# Tuning a minibinder against a Chryseobacterium DUF4296 protein

The target is a DUF4296 domain-containing protein from Chryseobacterium, possibly just one domain of it.

Target sequence: MRNKYFYGFLITFSCIGCNAQISDKVKKLAQPLDNISYAESPNIGAGGEASKIYNQFKKVAKIASNDELYYYAMSGSNALRVYAGQELFKRNDKRFIEVYSFYSDNPLIMKYTLGCVGENKNISEFLKDEVYSAQDYISLRDQLLKNKDKQDEISKLQLSQIKDHGYGKLTEENVNSIKKQLEKIDNEKSK

Starting 64-residue minibinder: DRERIKRFFKLSRKIQEAVKEFLNEIGEEFGLPDDEEFKEFKRAVLKYLQYLFDVIYRLIRRKR

The two are predicted to dock like this:
Amino acid sequence: MRNKYFYGFLITFSCIGCNAQISDKVKKLAQPLDNISYAESPNIGAGGEASKIYNQFKKVAKIASNDELYYYAMSGSNALRVYAGQELFKRNDKRFIEVYSFYSDNPLIMKYTLGCVGENKNISEFLKDEVYSAQDYISLRDQLLKNKDKQDEISKLQLSQIKDHGYGKLTEENVNSIKKQLEKIDNEKSK
Amino acid sequence: DRERIKRFFKLSRKIQEAVKEFLNEIGEEFGLPDDEEFKEFKRAVLKYLQYLFDVIYRLIRRKR
Repeated sequence: MRNKYFYGFLITFSCIGCNAQISDKVKKLAQPLDNISYAESPNIGAGGEASKIYNQFKKVAKIASNDELYYYAMSGSNALRVYAGQELFKRNDKRFIEVYSFYSDNPLIMKYTLGCVGENKNISEFLKDEVYSAQDYISLRDQLLKNKDKQDEISKLQLSQIKDHGYGKLTEENVNSIKKQLEKIDNEKSK
Repeated sequence: DRERIKRFFKLSRKIQEAVKEFLNEIGEEFGLPDDEEFKEFKRAVLKYLQYLFDVIYRLIRRKR
């Protein structure tokens, strides 16, 4: 069964796949970040004010597919690359490992401000930092949830903070598996 | 070091508990009504401490 429309239809889908399609809505939300070469934690400064660039990325992430996030992680501005890479991890998307490996092989040094302290490192190191932070915060989350009688106001605030970090779809087992894969990549690179 | 990170979270929680107790005691001592404005202020103080502790945690993580 050979059909010119069916064959042409398959070729069109292959071309679309090769040219990673980003919806117009996502492109518009991402546009303010297209020229941002640094990243910020969700809150910055001594007063803990909200980061405008982090919040702009949160808007992108609300509607972006994992395919669109992968595109930005591999080809966006420095801000979009690191934020989209982190989001793939938070979604437990397997392509996070590929993104980490890419920046391990193709270093891209950028500034990332945590609170009021800036640091210049390769994007892969910031991605690995997020994995280790998730491990510790997920362990704390699991401890707090085990103790229902201690869900006082402070425990609720701690759980809310951990939820705001975006680890809700991750388990300790997921994160440990990802951490092990990053360590394997690191070991192979040191050879 | 998992045990050292657990100790950090335990110590930071003790500070939040102490600050909450301080605010409650000052409120009672000086006749500040426990209305929604004061409750929101107390929550904001505790949230600010969590921000500071998150920054400290990530700085500790960076040095390791």

The binder lays two helices across a largely helical site. There the target offers nonpolar side chains (L140, I154, L157), several acids (E130, D136, D152, E153), a glycine-rich loop around G47, and strand residues including L114 and E119.

All structures and binding outcomes here are computed, and none is measured. Each variant is built on, and compared with, the best design so far, called the working design. Residues belong to the binder unless identified as the target's.

## Y to M at position 51, Y to E at 57, R to E at 58

What is the predicted effect on binding?

Result: Decline, and a large one. Y51 hydrogen-bonds to the target's G45 backbone, Y57 bonds to target D136, and R58 pairs with target E130. The variant cannot be placed reliably, so its contacts are unknown. Two new glutamates facing acids plausibly cause repulsion, but no replacement is tested alone.

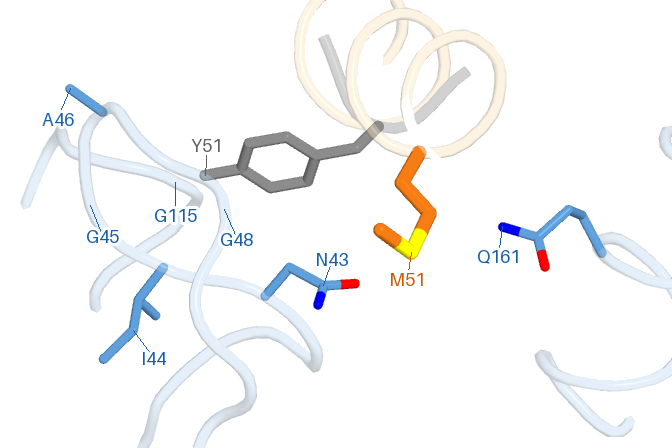
Y to M at position 51 near target N43, G45 and G115, with the old side chain gray, the new one orange and target residues blue. Each close-up shows one of several predicted models, with close polar atoms joined by dashes; some don't hold up in repeat predictions, and the text doesn't count them.

## R to D at position 13, D to Q at 54, R to M at 62

Would predicted binding suffer with these replacements?

Result: Yes, it would. D13 loses the arginine's salt bridge to target D152 and hydrogen bonds to target S155 and Q158. Position 54 switches its hydrogen bond from target Y137 to target Q161, while M62 touches target E119 without the former charge pairing. Losing positive charge against an acidic surface may contribute.

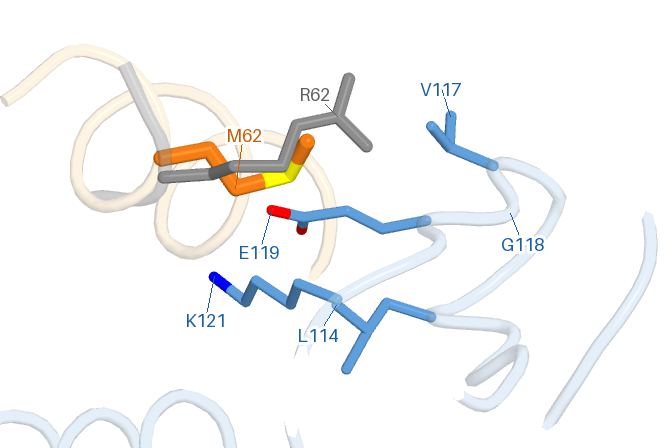
R to M at position 62 near target V117, E119 and K121.

## L to I at position 59

Does modelled binding go up, down or stay flat?

Result: Flat. Leucine rests against target V117, whereas isoleucine only grazes it, suggesting that this contact contributes little. The working design stays unchanged.

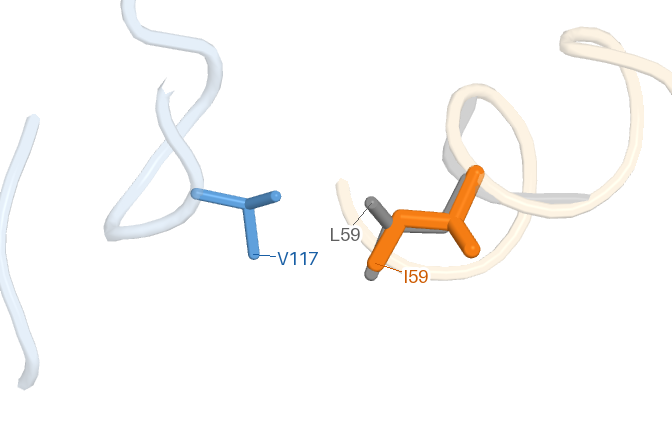
L to I at position 59 beside target V117.

## Q to M at position 50

What verdict describes the expected change in binding?

Result: Improvement. Glutamine hydrogen-bonds to the backbone of target L157 and Q158. Methionine gives up those bonds but still lies against both residues, keeps the backbone hydrogen bond to target Q161, and also reaches target I154. A flexible, nonpolar side chain probably suits this greasy patch better. M50 joins the working design.

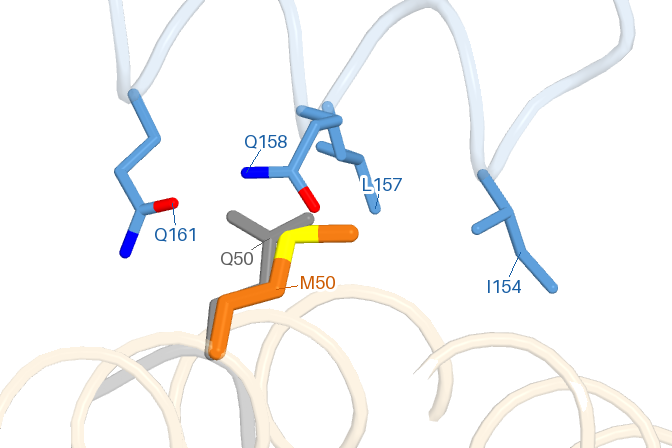
Q to M at position 50 among target I154, L157, Q158 and Q161.

## Q to L at position 16, Y to H at 57, R to S at 62

Would these replacements hurt computed binding?

Result: No, it improves. L16 keeps glutamine's contact with target I154, plausibly as a better nonpolar match. H57 preserves tyrosine's packing and its hydrogen bond to target D136. S62 trades salt bridges with target E119 and D129 for a hydrogen bond to the former, and removes a positive charge near target K121. All three are carried forward, though their contributions cannot be separated.

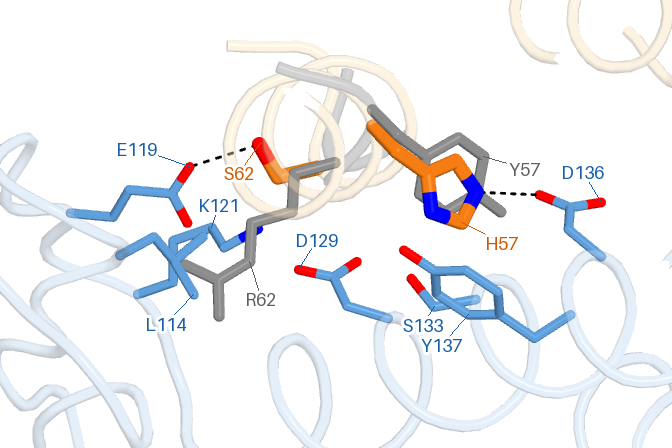
Y to H at position 57 and R to S at 62, with target E119, K121, D136 and Y137.

## E to D at position 17, L to I at 52, K to R at 63

Up, down or flat: where does predicted binding go?

Result: Flat. The shorter D17 withdraws from the like-charged target D152 but nearly loses target I154, effects that may cancel. Positions 52 and 63 have no stable target contact before or after. None of the three is kept.

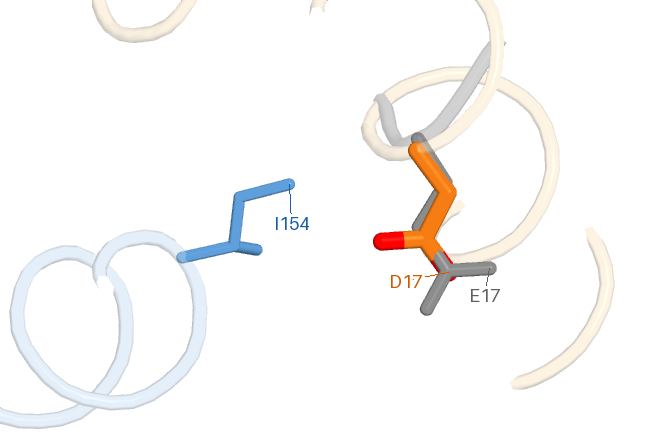
E to D at position 17 beside target I154.

## L to V at position 49

What is the modelled effect on binding?

Result: None. Neither side chain engages the target consistently, and L49 stays.

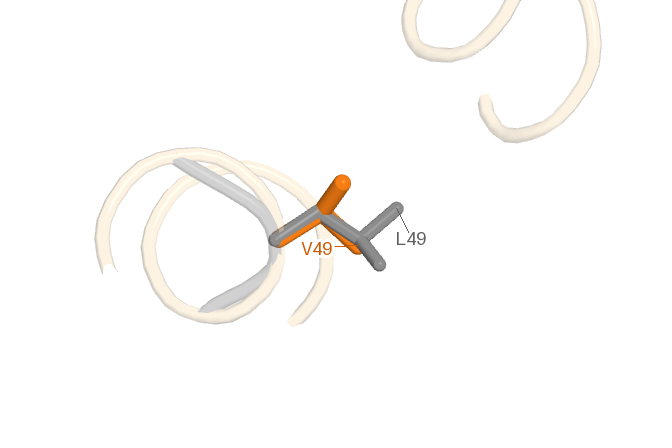
L to V at position 49, with no target residue close enough to draw.

## E to D at position 17, R to L at 43, K to R at 63

Is binding expected to suffer in this variant?

Result: No, it holds steady. Position 43 exchanges a salt bridge with target E153 for nonpolar contact with target L157. D17 loosens contact with target I154, and the previously unengaged position 63 just brushes target E119. The variant is set aside.

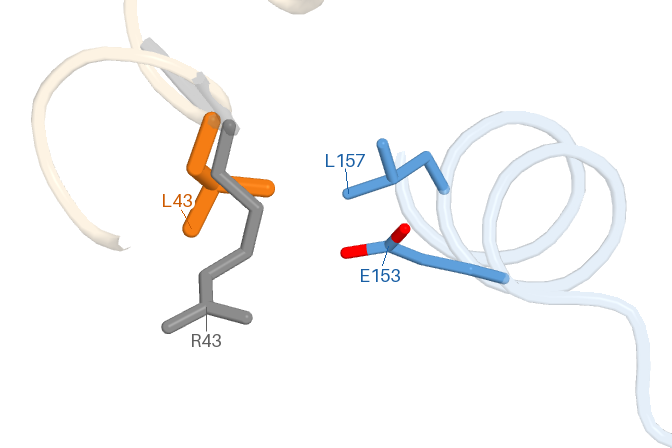
R to L at position 43 near target E153 and L157.

## R to Q at position 64

Is computed binding up, down or flat?

Result: Flat. The terminal arginine's salt bridge to target E119 disappears, and glutamine finds no lasting partner. K63 takes over the pairing, which may compensate. R64 remains.

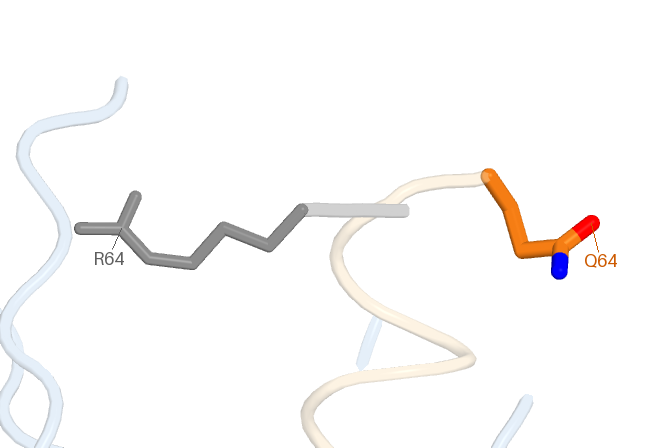
R to Q at position 64, with the old binder overlaid on the new pose.

## E to D at position 17

What word sums up this lone replacement's predicted effect on binding?

Result: None. Again, aspartate avoids target D152 while slipping away from target I154, and R13 loses its hydrogen bond to target Q158. Reduced repulsion may offset these losses. E17 stays.

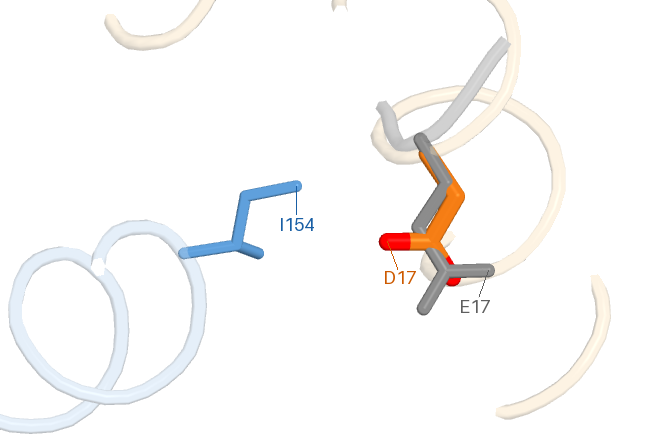
E to D at position 17 next to target I154.

## R to L at position 43

Would modelled binding suffer from this replacement alone?

Result: No, it stays about level. Leucine again leans on target L157 in place of arginine's salt bridge to target E153. Either interaction seems acceptable here, and the working design keeps R43.

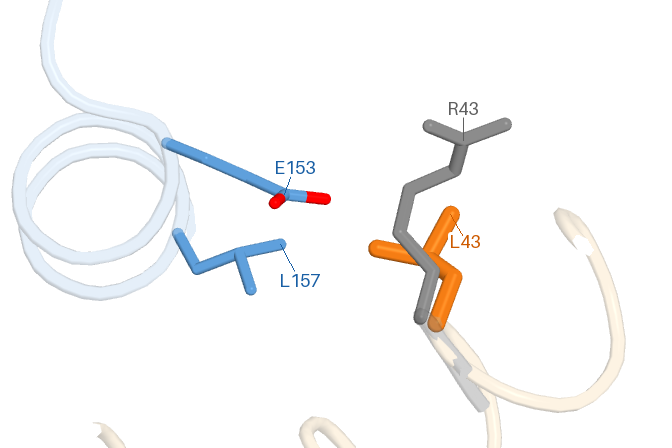
R to L at position 43 alongside target E153 and L157.

## K to S at position 10

Up, down or flat: how is binding predicted to respond?

Result: Flat. Neither lysine nor serine holds a target contact, which probably explains the indifference. K10 is retained.

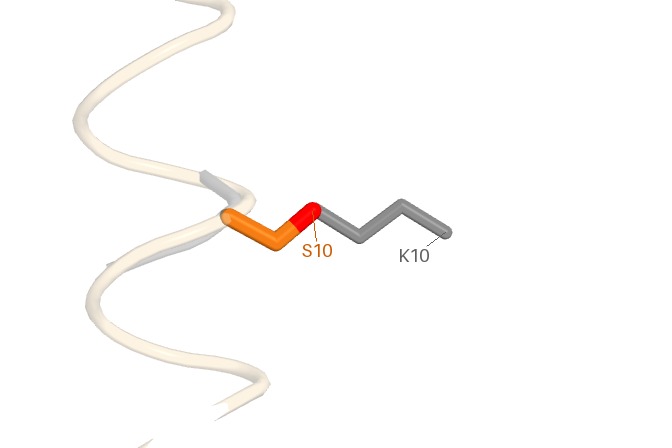
K to S at position 10, with no target residue nearby.

## L to Y at position 46, Y to M at 48, D to N at 54

What is the computed consequence for binding?

Result: Decline. Y46 meets target L157, as leucine does. M48 still touches target G47 but loses tyrosine's packing on target A46 and hydrogen bond to its backbone. Neutral N54 keeps aspartate's bond to target Y137 but drops the one to target H165. Either lost bond could matter, as could the bulkier Y46. Nothing is carried forward.

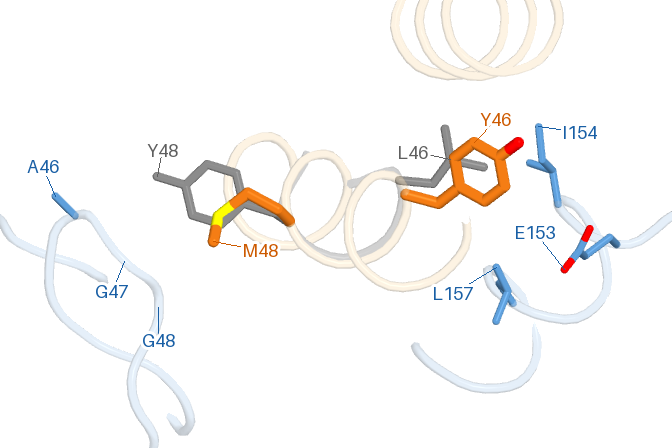
L to Y at position 46 and Y to M at 48, near target A46, G47 and L157.

## F to M at position 9, L to M at 16, R to Y at 58

Would these replacements weaken predicted binding?

Result: Yes, they would. F9 covers target D136, Y137 and L140, while methionine only skims the last two. M16 retains contact with target I154. Y58 gains a hydrogen bond to target E119 but forfeits arginine's salt bridge to target E130 and bond to target Y167. Lost aromatic packing and charge pairing are plausible causes. The working design stands.

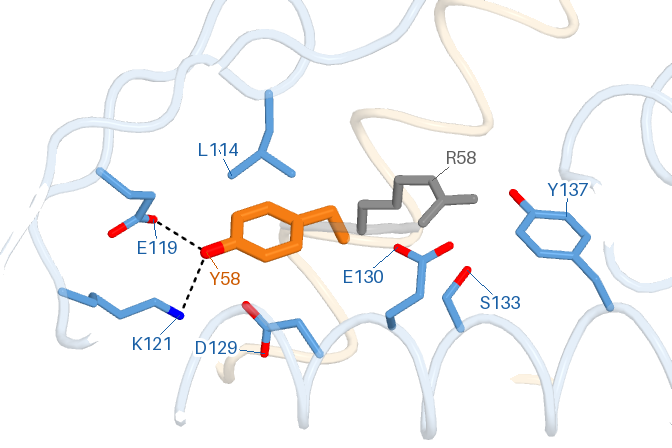
R to Y at position 58 among target L114, E119 and E130.

## R to L at position 64

Does expected binding move up, down or stay flat?

Result: Flat. Leucine loses the salt bridge to target E119 and makes no stable contact. This time K63 does not step in, suggesting that the bridge is simply dispensable. R64 stays.

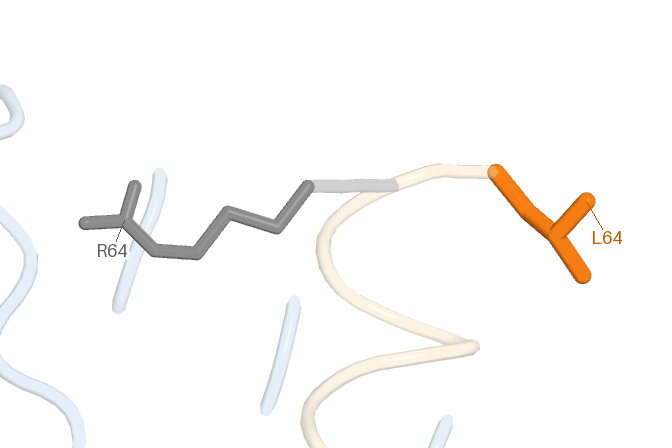
R to L at position 64, with the old binder superimposed on the new pose.

## L to K at position 11

What change in binding is predicted?

Result: None. Neither residue steadily contacts the target. R64 gains a salt bridge to target D129 but also approaches the like-charged target K128. L11 is kept.

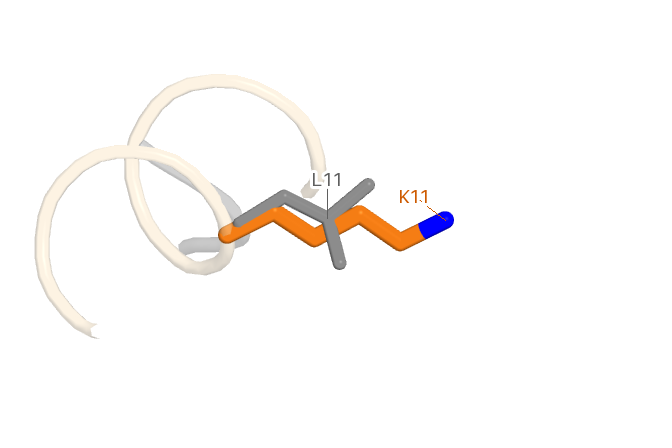
L to K at position 11, with no target residue in drawing range.

## The final design

The best design carries Q to L at position 16, Q to M at 50, Y to H at 57 and R to S at 62. Its predicted binding is far better than the start's, with a confidently modelled interface.

Final sequence: DRERIKRFFKLSRKILEAVKEFLNEIGEEFGLPDDEEFKEFKRAVLKYLMYLFDVIHRLIRSKR

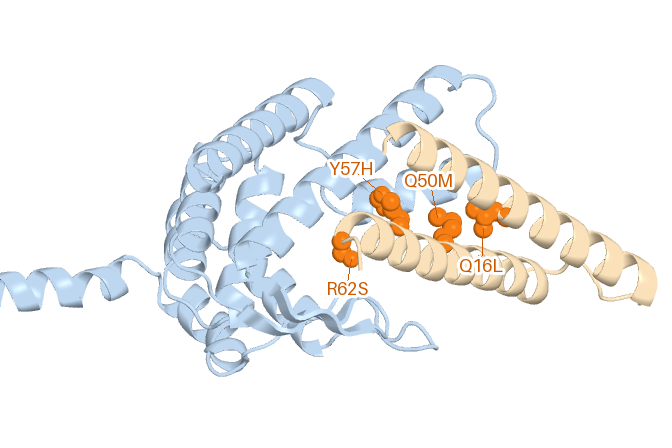
The final complex, with the target pale blue, the binder pale orange and replaced side chains as orange spheres.

## What this target wants

The predictions favor nonpolar side chains against the target's I154 and L157 patch. Methionine at position 50 has the clearest support, while L16, H57 and S62 are supported only as a group.

Elsewhere, they favor keeping aromatic F9 against target Y137 and L140, and Y48 and Y51 hydrogen-bonded to the target's glycine-rich loop. They also favor R13 and R58 opposite target D152 and E130, and D54 bonded to target Y137 and H165. These preferences are inferred from combined replacements.

The modelled declines argue against placing acids at positions 13, 57 and 58, or trading interface aromatics for methionine. Positions 10, 11, 17, 43, 49, 52, 59, 63 and 64 tolerate the replacements tried, with no predicted gain.